User: A methionine flanked by acidic residues marks this site on GXX66_04195, a nucleoid-associated protein from Mycoplasmatota.

The target is: MNQQALMKKLKQLQDEMVETQRQIEATLFTASAGGVVTIEMLGNKKLVKVDIDPSFEAHNSDDFEMLSDMIVAACQIAIDDIDKFTEEKMRKYQSMLGYGGF

The starting antibody Fv is: VH: EVQLVESGAEVKKPGSSVKVSCKASGYTFSRYDMHWVRQAPGQGLEWMGGIITVLGKAYYAQKFQGRVTITADESTSTAYMELSSLRSEDTAVYYCARQQISRLLVFDVWGQGTTVTVSS VL: QSALTQPASVSGSLGQSVTISCTGTSSIDLKKTKVSWYQQHPGKAPNLMIYENKRASGVSNRFSGSKSGNTASLTISGLQAEDEADYYCSSTPTLYDAVFGGGTKLTVL

Predicted starting complex, target first:
């Protein structure tokens, strides 16, 4: 393989990787916590929506603290899912390009 | 194939502490909260507390506040419940129970139970 | 005692139907909370049977749950010998507090 063909192949793989990252960042991830909270987050970790079960009623201040904890938990789950999904989708480019970091 | 496996039976003296472990397998440990429920001989079920596993934050029934500590270790997929200042009334079977993701305090998988006997 | 009231025992004959009740007390209003049901055979862990009117995975369609006002009911049709067990209702007065009924012993005659 001559040097020009190799550089074209490397450029093609880099472009594919960038497009894959863009697609990941536009993917919607949904996570739930505590049976009361569901959130939606994009792959760039932008929080889009928080849904609280409409049957929820706070009976004391501890319920508000728990609800807050459930929101944080749902967000953390979504973040972990995004990171795992990104790692899986990007793994082939790490091995093909020898690229360990962006 | 979801399983919760608890540590073995314990015999304890009054005033001592007990720590029960609950090893989870077959699912992603941090996605589900873990709870502890006990049952004294011939009695009903009593919720003790639980932990938001992804946060490592525990919360307790008022009756047990100050005597119970619930923790989780994500690296080993294991939850723990420690009950201190044991009394004869603490003689019971102690269950760990996994909460369903979408349903508040609904326990879909249970450990086999750990018998704790408190006697002098 | 428990914030949920269940009869101590209920009996029924093989092949018949039986209903186990669970009534909220002043501290918990079952019109505003969700109810689940657990079966426990002697020496075994509890097993989730019903959430509101929905059966847990693998639970026979002989089991059904319903709720009217402040009373939830577990109905078991076509009684079989293996249905002989203790049954607990459960609900949540707050987000961090699970409450169980006192339990009902079902005897199959």

How does it sit there?

Reply: Its heavy chain (HC) and light chain (LC) both meet that methionine, M66, while the third HC loop reaches the target's G34 and G35. Numbering is sequential along each chain, and residues without a chain label are the target's. Structures and effects alike come from computed predictions, with nothing measured in a lab. Each trial is compared with the best design so far, the reference.

User: What do HC R103G and LC Y96F do?

Reply: HC R103 grazes G35, while LC Y96 contacts M66 and hydrogen-bonds to D62. Predicted affinity is about unchanged, so the reference stays. Phenylalanine keeps the packing without the hydrogen bond, and glycine takes over a backbone bond to G35 from HC I101. Gains and losses may cancel.

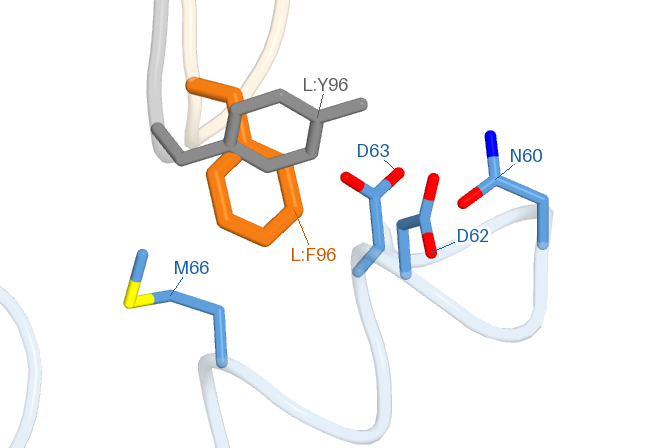
LC Y96F is shown with the old side chain gray, the new one orange, and target N60, D62, D63 and M66 blue. Each close-up shows one of several predicted models, with close polar atoms joined by dashes; only those that persist from model to model count as bonds in the text.

User: What about LC T94N with LC L95D?

Reply: LC T94 skims N60 and D63, while LC L95 nestles against F56, D63, M66, L67 and M70. The pair scores below the reference. Asparagine hydrogen-bonds to H59, but aspartate loses the leucine's contacts and brings negative charge near D63, which is the likelier cause.

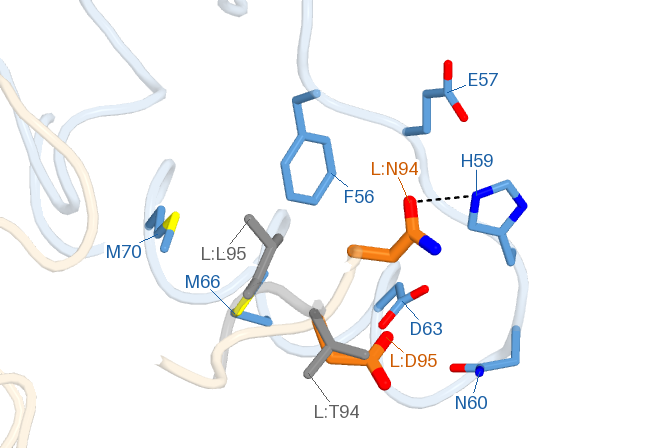
LC L95D and T94N appear with target F56, H59, D63, M66 and M70.

User: And HC L55G with LC Y96F?

Reply: HC L55 rests on the target helix at D69, V72 and A73, and LC Y96 meets D62 and M66. The modelled interaction gets far weaker. No reliable pose emerges, so the new contacts are unknown. Losing the leucine is the main suspect, since LC Y96F is tolerated in another pairing.

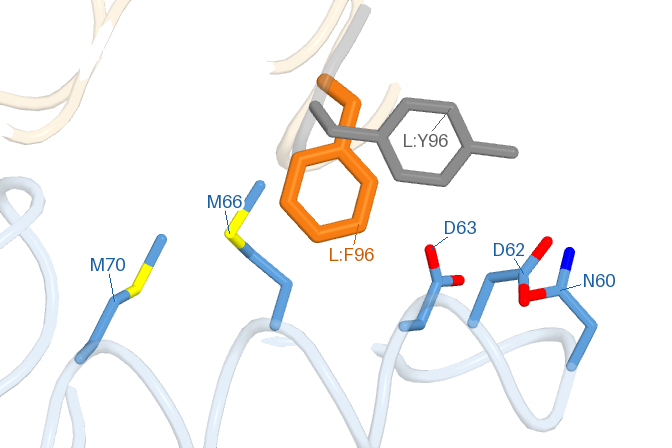
LC Y96F is drawn near target D62, D63, M66 and M70.

User: How do HC Y59W and LC L95I fare?

Reply: HC Y59 lies against M66, and LC L95 occupies the hydrophobic patch around F56. The prediction is roughly a tie, and neither is kept. Tryptophan adds contact with E65 and a hydrogen bond to D69, perhaps offsetting isoleucine's loss of L67 and the backbone bond to D63.

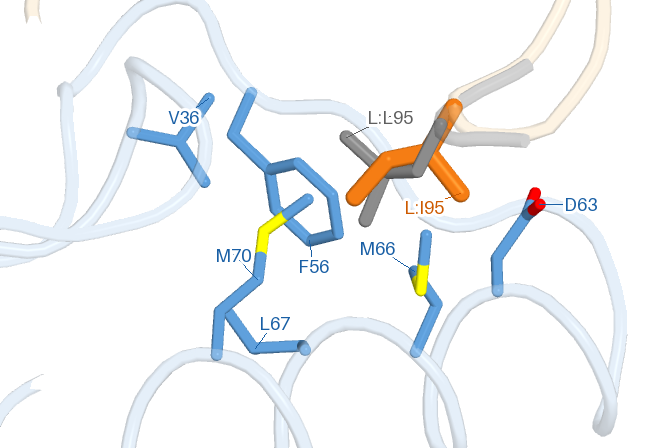
LC L95I is shown among target F56, D63, M66, L67 and M70.

User: What happens with HC R103L alone?

Reply: The arginine only brushes G35. Predicted affinity is higher with leucine, and this design becomes the reference. Leucine lightly touches G34 and G35, and HC I101 loses its backbone bond to G35, so the contacts don't explain the gain.

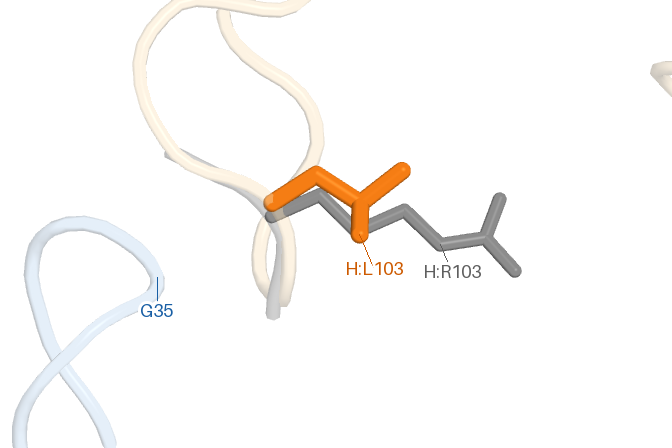
HC R103L appears beside target G35.

User: And LC P93Y with LC T94N?

Reply: LC P93 grazes H59, and LC T94 skims N60 and D63. The pair scores about level with the reference, which stays. Tyrosine leans on H59 and bonds to it through the backbone, and LC K34 gains a salt bridge to D53. These peripheral contacts apparently add little.

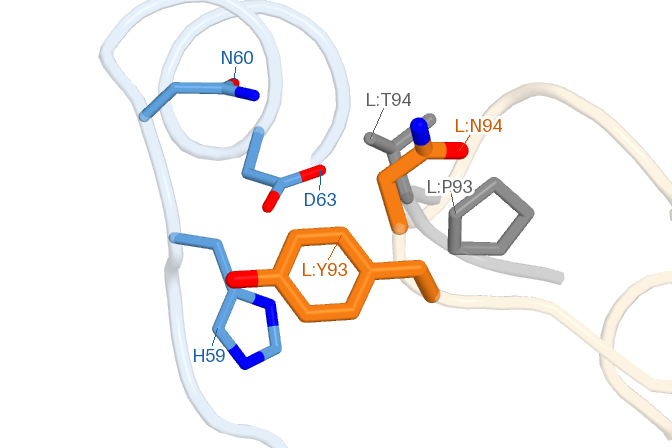
LC P93Y and T94N are shown with target H59, N60 and D63.

User: What does HC L103V do?

Reply: The leucine has only faint contact with G34 and G35. Valine comes out behind in the prediction. It still brushes G35, while LC Y96 loses its hold on D62. Branching next to the backbone may shift the loop unfavorably.

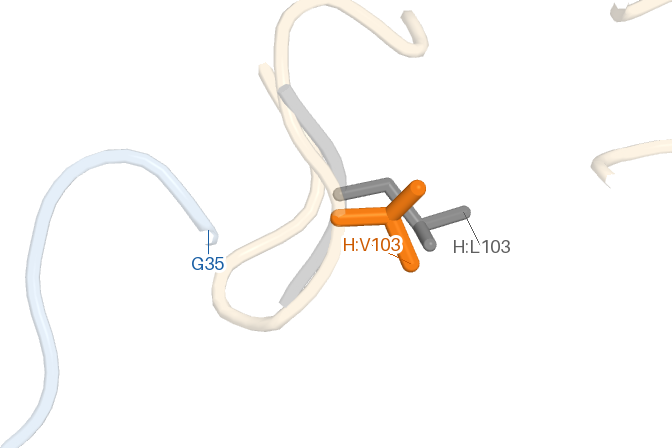
HC L103V is drawn beside target G35.

User: And HC I101S?

Reply: In the reference, this isoleucine just reaches G35. The modelled interaction hardly changes, and the substitution is left out. Serine skims S32, G34 and G35, suggesting that the larger side chain contributes little in this pose.

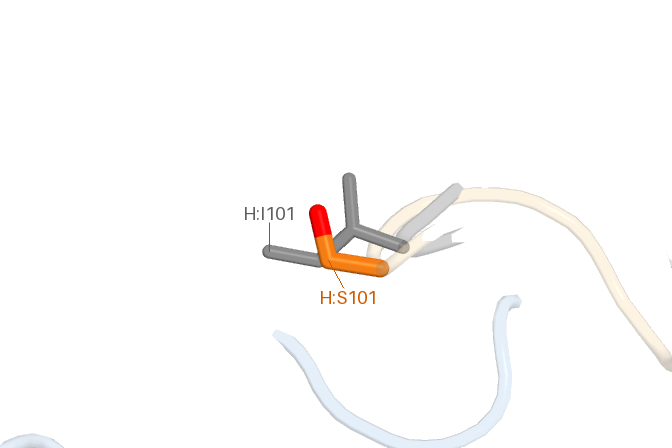
HC I101S is shown with no target residue close enough to draw.

User: How about HC L103S?

Reply: Again the leucine starts at the edge of G34 and G35. Predicted affinity holds about steady, so leucine stays. Serine keeps those light contacts, HC I101 regains its bond to G35, and LC K34 pairs with D53. With serine matching leucine and valine trailing, hydrophobicity seems not to be what matters here.

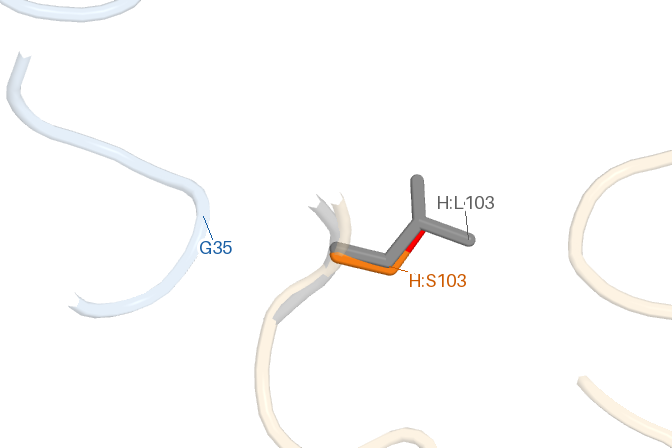
HC L103S appears next to target G35.

User: What does HC L55Y do?

Reply: The leucine sits against D69, V72 and A73. Tyrosine scores far below the reference. It retains D69 and V72 but loses A73, probably because the ring cannot settle as closely against the helix.

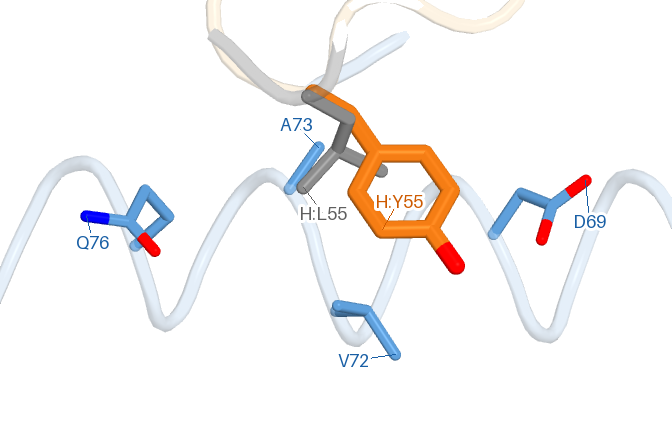
HC L55Y is shown with target D69, V72, A73 and Q76.

User: And LC P93G?

Reply: Proline makes only glancing contact with H59. With glycine, predicted affinity is lower. The position has no stable contact, LC L95 loses its backbone bond to D63, and LC Y96 trades D62 for M70. Glycine's flexibility may unsettle a loop that proline or tyrosine can support.

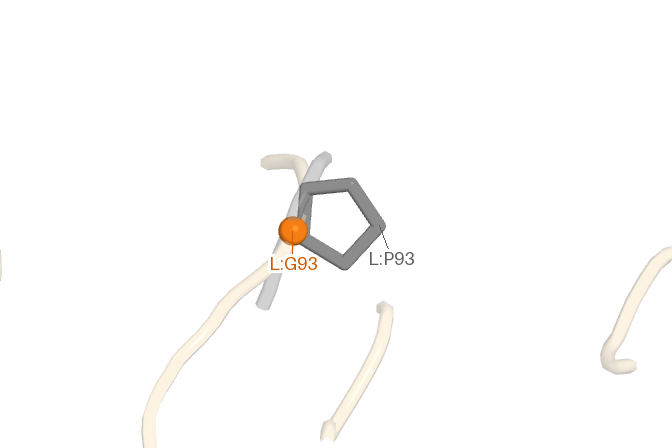
LC P93G is drawn with no target residue near enough to include.

User: What about HC L55F with LC P93V?

Reply: HC L55 covers D69, V72 and A73, and LC P93 brushes H59. This pair comes out far behind in the prediction. Both new residues keep those contacts, but LC L95 and LC Y96 lose their hydrogen bonds to D63 and D62. A poorly fitting ring would echo HC L55Y, though the valine may also disturb its loop.

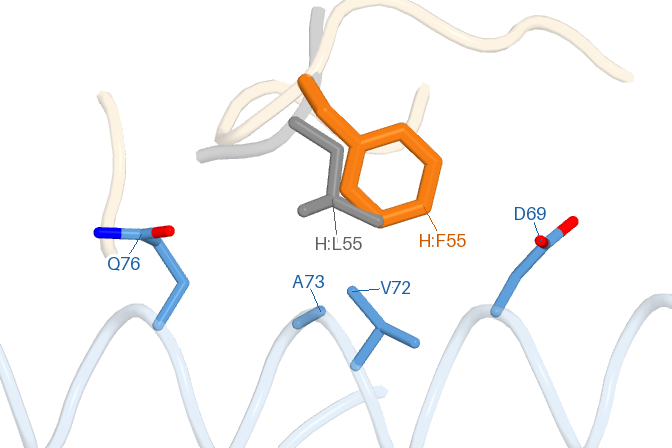
HC L55F appears with target D69, V72, A73 and Q76.

User: How do HC L104G and LC D97T fare?

Reply: HC L104 rests on V36, and LC D97 has no lasting target contact. The modelled interaction gets stronger, so both join HC R103L in the reference. Glycine skims G34 and G35, and threonine grazes M66. HC I52 now meets M70, and HC I101 contacts A33 and bonds to the G34 backbone, while HC Q99 and LC Y96 lose hydrogen bonds. Less bulk may let the HC loop reseat, and less negative charge may suit this acidic surface, but neither substitution is tested alone.

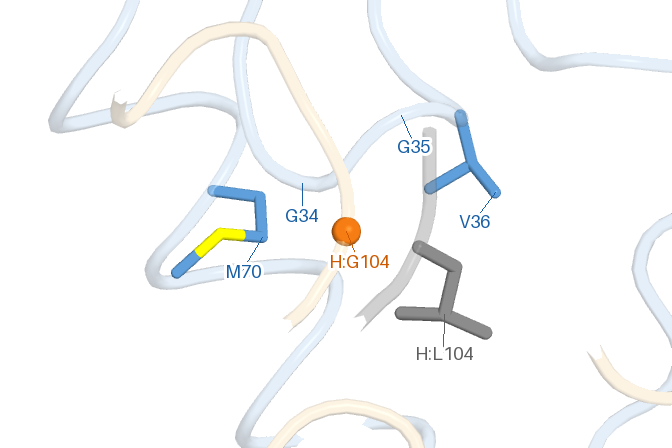
HC L104G is shown with target G34, G35, V36 and M70.

User: And HC L55I with LC T94S?

Reply: HC L55 still contacts D69, V72 and A73, and LC T94 now lies against M66. Predicted affinity is much the same, leaving the reference in place. Both replacements preserve those contacts, plausibly because their chemistry is so similar.

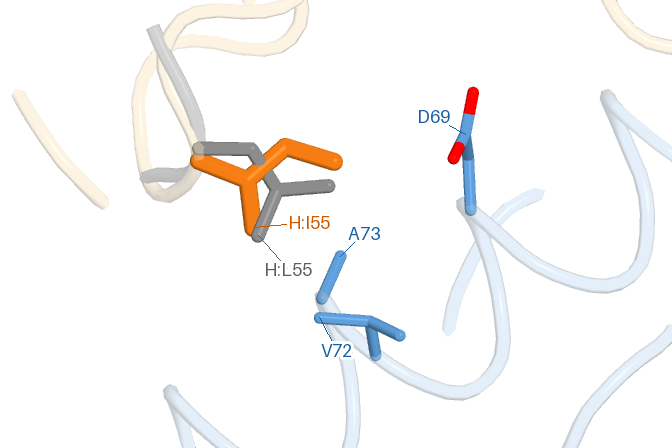
HC L55I is drawn against target D69, V72 and A73.

User: What about HC D33I with LC T94S?

Reply: HC D33 has no consistent target partner, while LC T94 touches M66. Together the substitutions score below the reference. Serine keeps M66 and isoleucine grazes M70, but HC I52 loses M70 and HC I101 loses A33. Since the serine is tolerated in the previous trial, isoleucine crowding its neighbors seems the likelier cause.

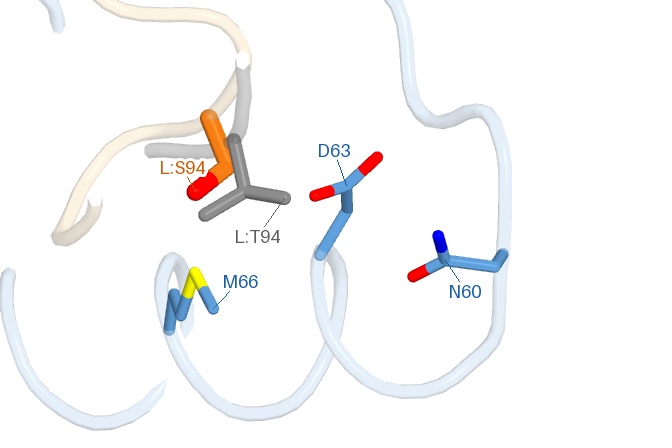
LC T94S appears with target N60, D63 and M66.

User: What does HC V54I do?

Reply: Valine lies against A73 and Q76. Isoleucine comes out about even in the prediction and is not kept. It also reaches I77, but HC I101 loses A33, possibly cancelling the benefit.

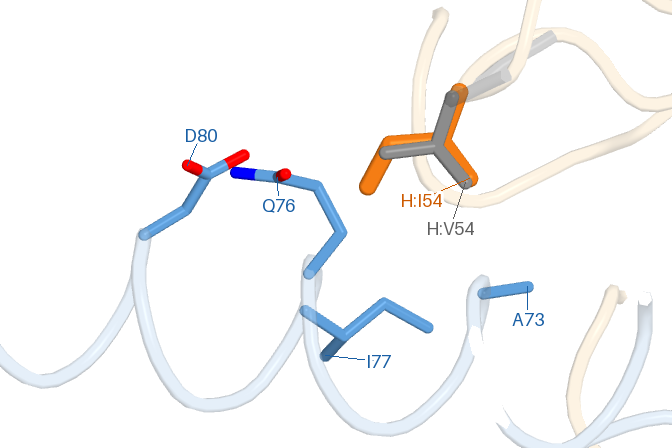
HC V54I is shown with target A73, Q76, I77 and D80.

User: Which design is best overall?

Reply: The one carrying HC R103L, HC L104G and LC D97T, whose predicted affinity is far higher than the starting design's.

Its sequence is: VH: EVQLVESGAEVKKPGSSVKVSCKASGYTFSRYDMHWVRQAPGQGLEWMGGIITVLGKAYYAQKFQGRVTITADESTSTAYMELSSLRSEDTAVYYCARQQISLGLVFDVWGQGTTVTVSS VL: QSALTQPASVSGSLGQSVTISCTGTSSIDLKKTKVSWYQQHPGKAPNLMIYENKRASGVSNRFSGSKSGNTASLTISGLQAEDEADYYCSSTPTLYTAVFGGGTKLTVL

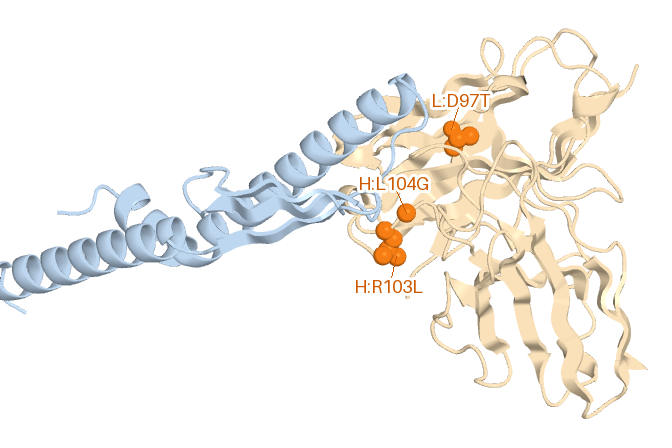
The whole complex shows the target in pale blue and the binder in pale orange, with side chains that differ from the start as orange spheres.

User: So what does this target want from a binder?

Reply: The predictions favor hydrophobic contact along its helix. HC L55 suits an aliphatic side chain against V72 and A73, with HC V54 alongside. LC L95 suits the same kind at F56, M66 and L67, while HC I52, HC Y59 and LC Y96 help cover the two methionines. Positive side chains meet the acidic rim, though none of these is varied: HC K57 at E65 and D69, HC R31 at D81, and LC K32 at E57.

At G34 and G35, HC residues 101 to 103 bind through backbone hydrogen bonds in the model. The predictions favor leucine or serine at HC 103, and glycine at HC 104 together with threonine at LC 97. They disfavor tyrosine at HC 55, arginine or valine at HC 103, and glycine at LC 93. On the weaker evidence of paired substitutions, they also disfavor glycine or phenylalanine at HC 55, aspartate at LC 95, and isoleucine at HC 33.